Mutating an antibody Fv against ribosomal protein bS16

The target was small ribosomal subunit protein bS16 from Candidatus Peregrinibacteria.

Target sequence: MLVIRLSRTGRRNQPKYRIVVAEKDAPIKGKFIEVVGHYIPISSPKVFEAKKERIEYWISVGAKPSDTVAVLLKNHMQYPGIEAYIQPRSKQRKSKKAQAAEAKAQAA

Starting Fv, numbered sequentially along each chain: VH: QVQLQQPGAELVKPGASVRLSCKASGYTFTNYAIYWVRQRPGQGLQSIGGIIPLIGYTNFNERFKTKATLTVDKSSSIAYLQLNSLTSEDSAVYYCTRGGSGVLLGRKDYWGQGTLVTVSA VL: DIQMTQTTSSLSASLGDRVTISCRASQDVSKLLNWYQQKPDGTVKLLIYYSSNLYSGVSSRFSGSGSGTDYSLTIKNLEQEDIATYFCQQDYGDIYTFGGGTKLEIK

The predicted pose of the binder on its target:
């Protein structure tokens, strides 16, 4: 199965990512089929560059975006229907704020 | 008009191989995946696998990895399913189908009419 | 592989009825679920994709719903042309699997 995922290229404390199409079972830093974008979360301004037409092509032929890539496409491109690839809230960890609020409520 | 043309029937002997064709027209062949689906008599639909015509990438249901081979001829817009070492268990209708465009348009929006493969001694 | 179960293999109804066909996945498929109609002559057509979206050209008498593991197809104002077998299919997993089908007959 083909996937669309992040491949880290930055050094320690400088996370930089390529958005790549690759075989699901290939090593994350291994071979890939195509680079379809770049993501630099720590830059100012943040860099998110996506080749929209290439991403649409690969999705249409069966490549599955990772949960992380799907969130990026939703947030930065408002990509229609990408929510299908985002894990439901019930399976996601609660935020640190929500966890702290629950702990405070239980202690009272 | 999107069409996937398949021959109506193939009669083959046990132990032989057969190559089923699926001729696509009315769209850009290399922009869509082609999937193959089997239906044995009185049974449901069973995925065989798919191919990305542009690059020849294939993905199979595990049970078909040794039974089936998927290829394309990009210049003629034809997808092929080859079935090897045929037995009576392989007698079925074999459909080709096109993957949909975009994430919300569905994966199999056009279907061929199917080829009836009969394996008979 | 993700197993798709259509518990009802055959369903009888009268013209004008509303019928509902159920489909259950062995795990959450995130609404990546499609419905197909197979006519008695073998013709297969896409009806519904992404759980609830009506495919272009399909009658509004068809509707889909569901999320997680539980999905359904509803046909209202049943007509003779609706005699068919209905299949659900997930496209969440590595291999896209179908339900066993539900054959709809008119009384």
């Amino acid at each position: 199965m083909l996937v669309i995922r992040l491949s880290r290229t930055g050094r320690r404390n400088q996370p930089k990512y390529r958005i790549v199409v690759a075989e699901k079972d290939a090593p994350i830093k291994g071979k890939f089929i195509e680079v379809v974008g770049h993501y630099i979360p720590i830059s100012s301004p943040k860099v998110f560059e996506a080749k929209k037409e290439r991403i649409e092509y690969w999705i249409s032929v069966g490549a599955k975006p990772s949960d992380t890539v799907a969130v990026l496409l939703k947030n930065h491109m408002q990509y229609p229907g990408i929510e299908a690839y985002i894990q439901p809230r019930s399976k996601q960890r609660k935020s640190k704020k929500a966890q702290a609020a629950e702990a405070k409520a239980q202690a009272a | 008009q999107v069409q996937l043309q398949q021959p109506g029937a193939e009669l083959v002997k046990p132990g032989a191989s057969v190559r089923l064709s699926c001729k696509a027209s009315g769209y850009t062949f290399t922009n869509y995946a082609i999937y193959w689906v089997r239906q044995r008599p009185g049974q449901g639909l069973q995925s065989i696998g798919g191919i990305i015509p542009l690059i020849g990438y294939t993905n199979f249901n595990e049970r078909f990895k040794t039974k089936a081979t998927l290829t394309v001829d990009k210049s003629s817009s034809i997808a092929y399913l080859q079935l090897n070492s045929l037995t009576s268990e392989d007698s079925a209708v074999y459909y080709c189908t096109r993957g949909g465009s975009g994430v919300l348009l569905g994966r199999k929006d056009y279907w061929g009419q199917g080829t009836l493969v009969t394996v008979s001694a | 592989d993700i197993q798709m179960t259509q518990t009802t293999s055959s369903l009888s109804a009268s013209l004008g009825d509303r019928v509902t066909i159920s489909c259950r996945a062995s795990q959450d498929v995130s609404k990546l679920l499609n419905w197909y109609q197979q006519k008695p002559d073998g013709t297969v057509k896409l009806l519904i994709y992404y759980s609830s979206n009506l495919y272009s050209g399909v009658s509004s008498r068809f509707s889909g719903s569901g999320s997680g593991t539980d999905y359904s197809l509803t046909i209202k104002n049943l007509e003779q042309e609706d005699i068919a077998t209905y299949f659900c299919q997930q496209d969440y997993g590595d291999i896209y699997t179908f339900g066993g089908g539900t054959k709809l007959e008119i009384k």

All structures and binding effects described here were computed, not observed in experiments.

The first step was VH N31A. Asn31 had only grazed the target's Tyr57, Ser60 and Val61. Predicted binding was greatly reduced, and no reliable pose emerged. Such light contacts did not explain the loss, although the asparagine may have supported the shape of its loop.

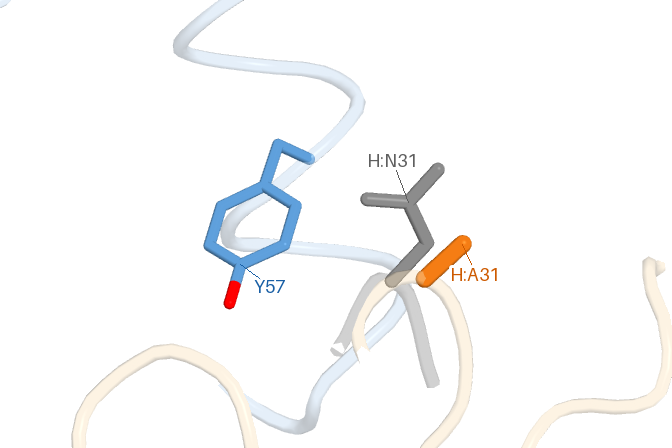
VH N31A beside target Tyr57, with the old side chain in gray, the new one in orange and the target in blue. In every panel, a dashed line is a polar contact in that particular model; the text counts only contacts that most of the models share.

Next came VH Y57R. This tyrosine had packed against the target's Leu2 and Glu23 and hydrogen-bonded to Glu23 and the Met1 backbone. The mutation was predicted to be damaging, and the complex could not be modelled confidently. Arginine could in principle pair with glutamate, but was probably a poor substitute for a rigid ring bearing a hydroxyl.

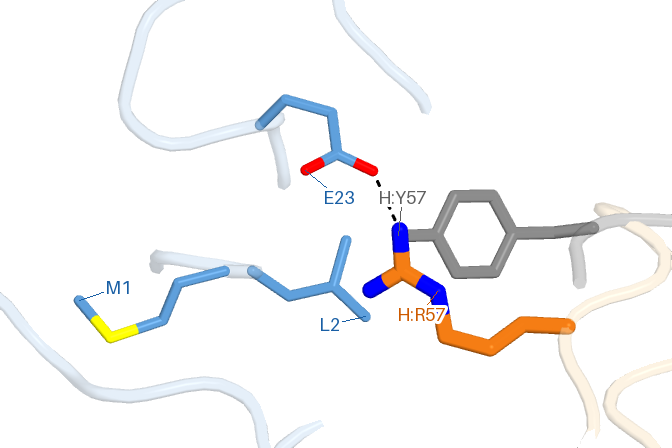
VH Y57R with target Met1, Leu2 and Glu23.

VH N31W and Y57F were then combined, changing both the lightly touching asparagine and the hydrogen-bonding tyrosine. Predicted binding fell sharply, leaving no dependable pose. Either the bulky tryptophan or the missing hydroxyl could have been responsible.

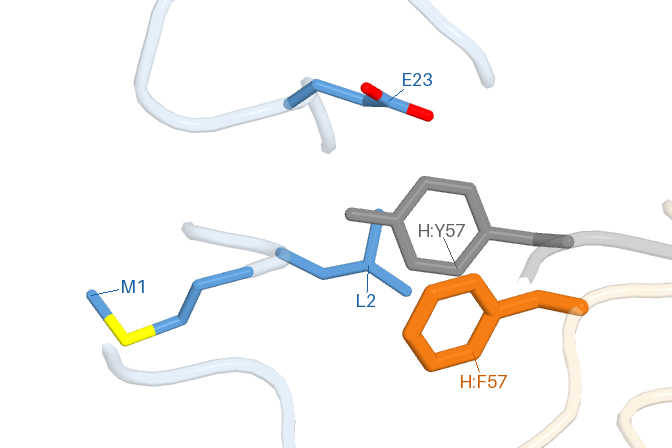
VH Y57F with target Met1, Leu2 and Glu23.

The fourth step paired VH L54S with G100K. Leu54 had rested against target Tyr57, while Gly100 had skimmed Ser60. The pair was predicted to be severely damaging, and the Fv could not be placed with confidence. Serine offered less hydrophobic surface and lysine demanded more room, but their effects could not be separated.

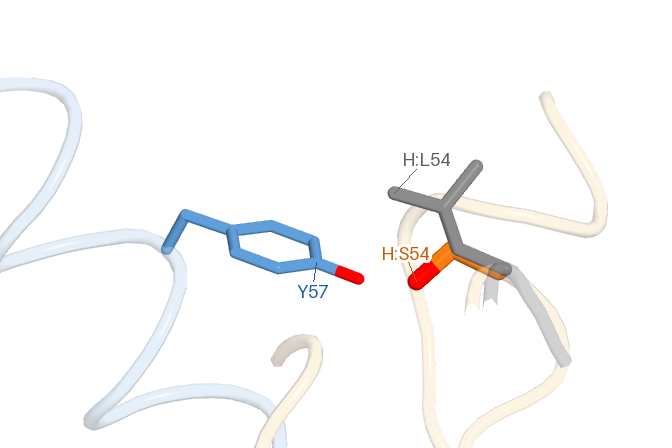
VH L54S beside target Tyr57.

VH G100I altered the same glycine near target Ser60 on its own. Predicted binding was much reduced, again without a trustworthy pose. Glycine takes little space and permits unusual backbone angles, and CDR-H3 may have needed either property here.

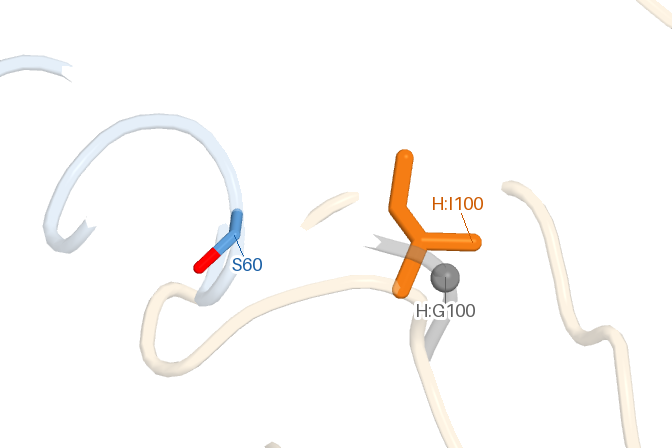
VH G100I beside target Ser60.

The sixth step, VH L105Q, replaced a CDR-H3 leucine that had no stable contact with the target. Predicted binding was improved, and the variant became the parent sequence. Gln105 packed against the target's Ser60 and Gly62, and the backbone of VH Gly102 gained a hydrogen bond to Ser60. A polar amide probably suited this helix end, with its serine and backbone groups, better than leucine had.

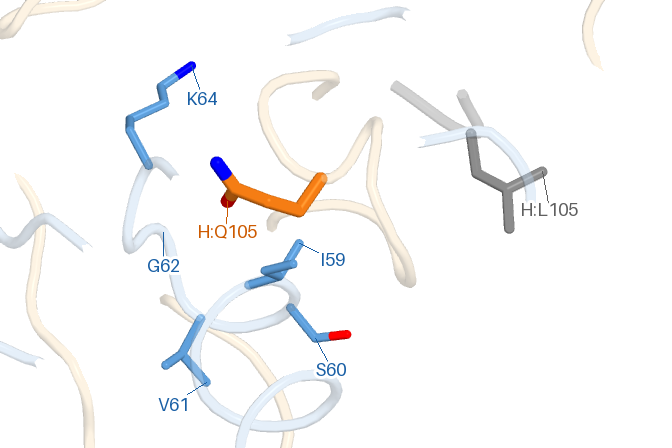
VH L105Q with target residues including Ser60 and Gly62.

VH V103F was then tried with VL D28T. Val103 had nestled among the target's Ile59, Tyr79, Gly81, Ile82 and Tyr85, its backbone hydrogen-bonded to Tyr85. Asp28 had no lasting contact in this parent sequence. Predicted binding was essentially unchanged, and neither mutation was kept. Phe103 retained the hydrogen bond but traded packing on Gly81 and Tyr85 for Pro80. Thr28 brushed target Pro88, and VH Gln105 bonded to the Ala63 backbone. The largely hydrophobic patch seemed to accept a bigger nonpolar group without net benefit.

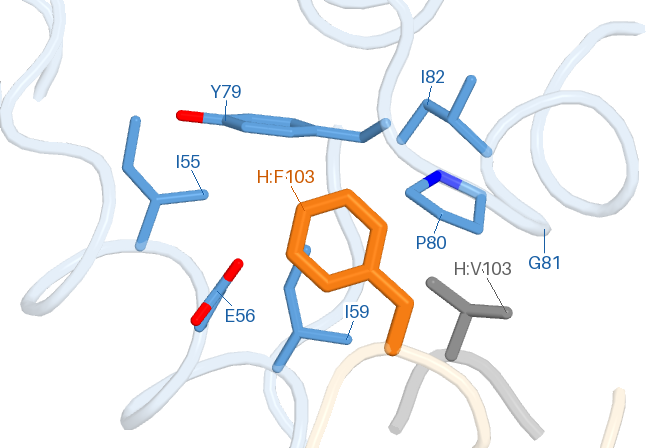
VH V103F among target residues including Ile59, Tyr79, Pro80 and Ile82.

VH V103Y put tyrosine in place of the same well-packed valine. This was predicted to be highly damaging, and no convincing pose was found. Since phenylalanine had been tolerated, albeit beside another mutation, the likely difficulty was fitting a hydroxyl into these nonpolar surroundings.

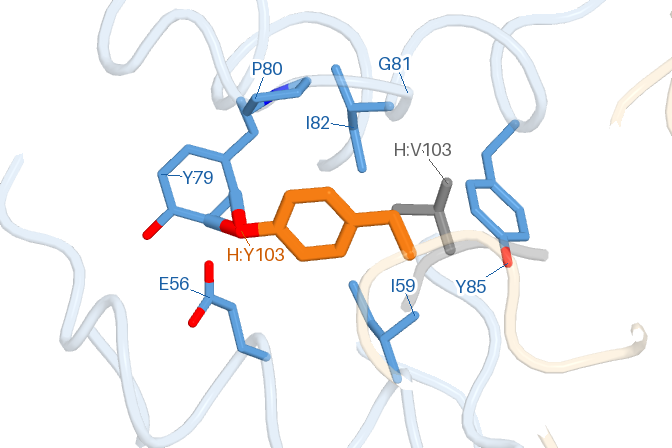
VH V103Y among target residues including Ile59, Tyr79, Ile82 and Tyr85.

The ninth step was VH L104F, at a leucine that made no persistent target contact in the parent sequence. The mutation was predicted to be advantageous and was carried forward. Phe104 lightly touched the target's Gly81 and Ala84. Small residues like these can leave room for a flat ring, though the contacts were too faint to explain the gain fully.

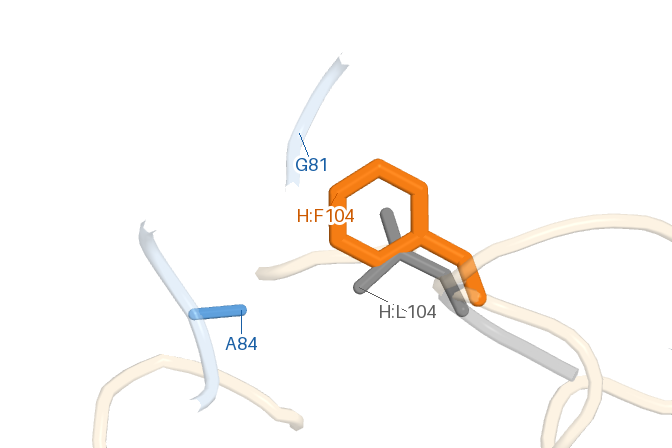
VH L104F with target Gly81 and Ala84.

VH Y32H and VL Y92K followed together. Tyr32 had just reached target Val61, and Tyr92 had no steady partner on the target. Predicted binding improved, so both mutations entered the parent sequence. His32 still only grazed Val61, and Lys92 made no stable contact. The contacts offered no explanation, and neither mutation could be credited alone.

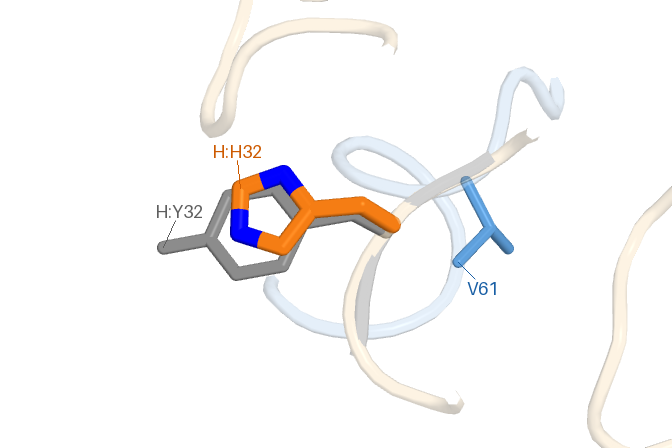
VH Y32H beside target Val61.

The next step, VH G102S, added a side chain to the glycine whose backbone bonded to target Ser60. Predicted binding was reduced, and the glycine was retained. The hydrogen bond survived, so the cost may have come from crowding or from restricting the loop's backbone.

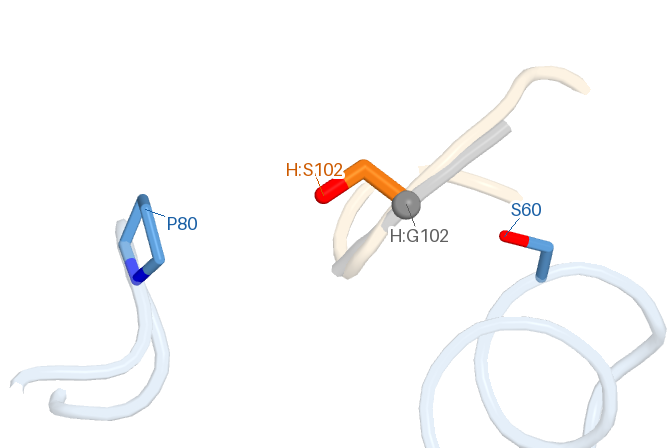
VH G102S with target Ser60 and Pro80.

The twelfth step joined VH Y57F to VL L32V. Tyr57 had packed on the target's Met1, Leu2 and Glu23 and hydrogen-bonded to Met1 and Glu23, while Leu32 had lain against Ala84. The combination was predicted to be damaging. Phe57 preserved the packing but lost both bonds, and the shorter Val32 scarcely reached Ala84. VL Tyr96 also lost its hold on target Lys64, although the VH Thr30 backbone gained a bond to target Tyr57. Both mutations removed interactions, so either could have contributed.

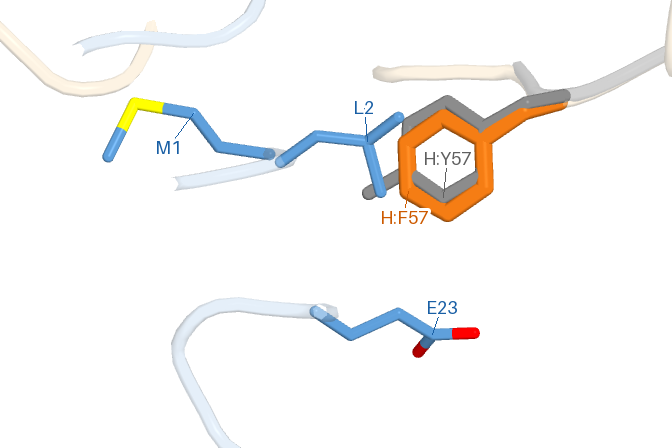
VH Y57F with target Met1, Leu2 and Glu23.

VL Y50M replaced another residue that had packed on target Ala84. Predicted binding dropped steeply. Met50 only brushed Gly81 and Ala84, and VH Val103 lost its backbone bond to Tyr85, while the VL Lys92 backbone gained one to Lys64. A flexible methionine probably braced this helical surface less well than the broad tyrosine ring.

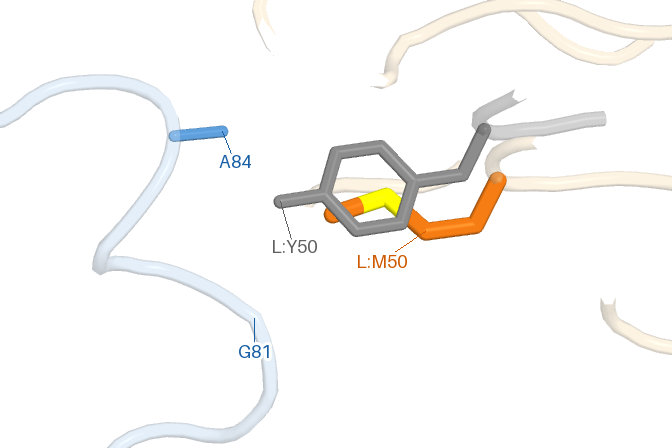
VL Y50M with target Gly81 and Ala84.

VH H32I was next combined with VL D94Q. His32 had lightly touched target Val61, and Asp94 had packed on Met1 and formed a salt bridge with Lys24. The result was a large reduction in predicted binding. Ile32 still grazed Val61, and VH Gln105 gained a bond to the Ile59 backbone. Neutral Gln94 stayed against Met1 but lost the salt bridge, a plausible cost that this pair alone could not establish.

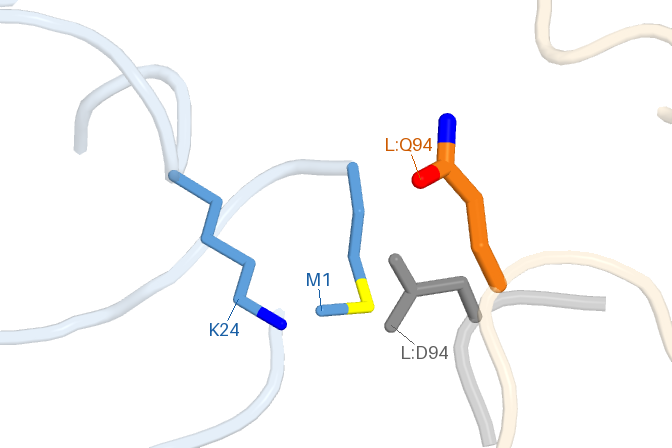
VL D94Q with target Met1 and Lys24.

In the fifteenth step, VH F104V shrank the side chain that skimmed the target's Gly81 and Ala84. Predicted binding was reduced. Val104 touched only Gly81, and faintly. VH Gln105 stopped packing on Ser60 and VL Tyr96 lost Lys64, though the VH Thr30 backbone bonded to target Tyr57. With phenylalanine favored over both leucine and valine, the ring may have helped to seat the neighboring loops.

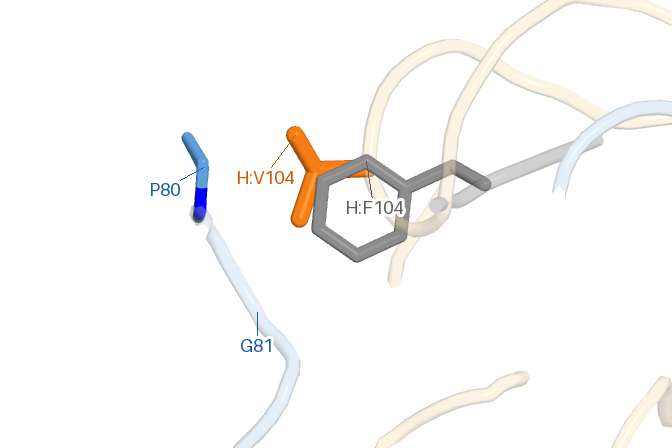
VH F104V with target Pro80 and Gly81.

VH Y57D and G102I then changed the tyrosine against the target's Met1, Leu2 and Glu23 and the glycine bonded to Ser60. Together they were predicted to be very damaging, and no pose was reliable. Aspartate may have been repelled by Glu23, and isoleucine added bulk where even serine had been unfavorable.

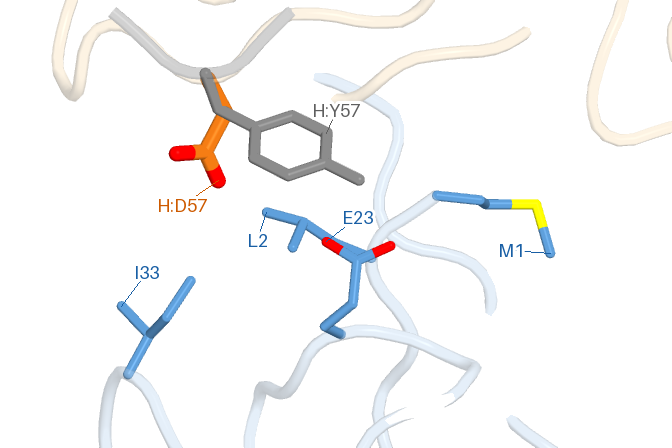
VH Y57D with target Met1, Leu2, Glu23 and Ile33.

VH H32I was also tried alone, at the histidine bordering target Val61. The mutation was predicted to be damaging. Ile32 kept the light contact, and VH Gln105 gained bonds to Tyr85 and the backbones of Ile59 and Ala63. However, VH Val103 no longer packed on Tyr85, and VL Tyr96 lost its bond to Lys64, suggesting an indirect effect on the fit. The loss was smaller than in the pair with VL D94Q, which implied that Asp94 also mattered.

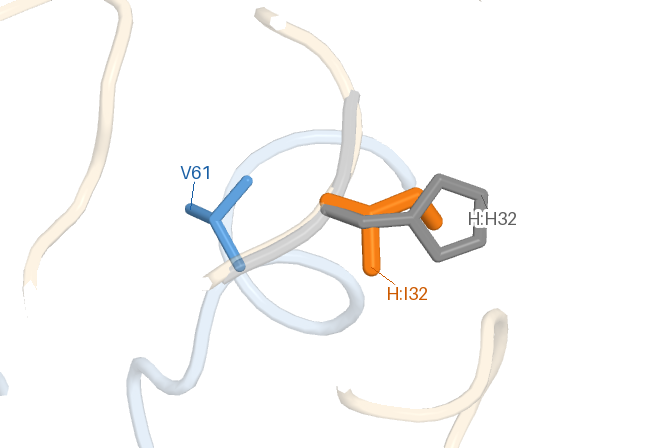
VH H32I beside target Val61.

The best design therefore came from the tenth step and carried VH Y32H, L104F and L105Q with VL Y92K. Its modelled interface was confident, and its predicted binding was greatly improved over the start.

Final Fv: VH: QVQLQQPGAELVKPGASVRLSCKASGYTFTNHAIYWVRQRPGQGLQSIGGIIPLIGYTNFNERFKTKATLTVDKSSSIAYLQLNSLTSEDSAVYYCTRGGSGVFQGRKDYWGQGTLVTVSA VL: DIQMTQTTSSLSASLGDRVTISCRASQDVSKLLNWYQQKPDGTVKLLIYYSSNLYSGVSSRFSGSGSGTDYSLTIKNLEQEDIATYFCQQDKGDIYTFGGGTKLEIK

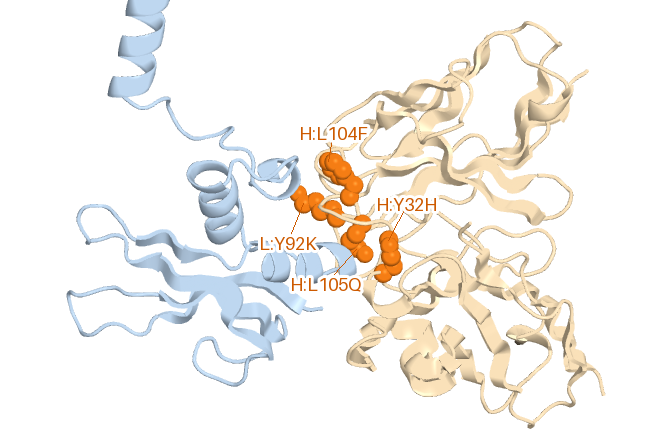
The final complex, with the target in pale blue, the Fv in pale orange and the mutated side chains as orange spheres.

Overall, the predictions favored nonpolar packing on the target's helices: VH Ala33 and Ile52 on Val61, VH Leu54 and Ile55 on Tyr57 and Trp58, and VH Val103 among Tyr79, Gly81, Ile82 and Tyr85. Near target Ala84 they favored rings at VH 104 and VL 50, with leucine retained at VL 32. Polar partners completed the interface: VH Gln105 by Ser60 and Gly62, VH Tyr57 at Met1 and Glu23, VL Asp94 opposite Lys24, and VL Tyr96 and the Asp91 backbone at Lys64. The predictions also favored keeping Asn31, His32, Gly100 and Gly102 in VH, despite their modest contacts. They argued against enlarging those glycines, placing a charge at VH 57 or a tyrosine at VH 103, and neutralizing VL Asp94.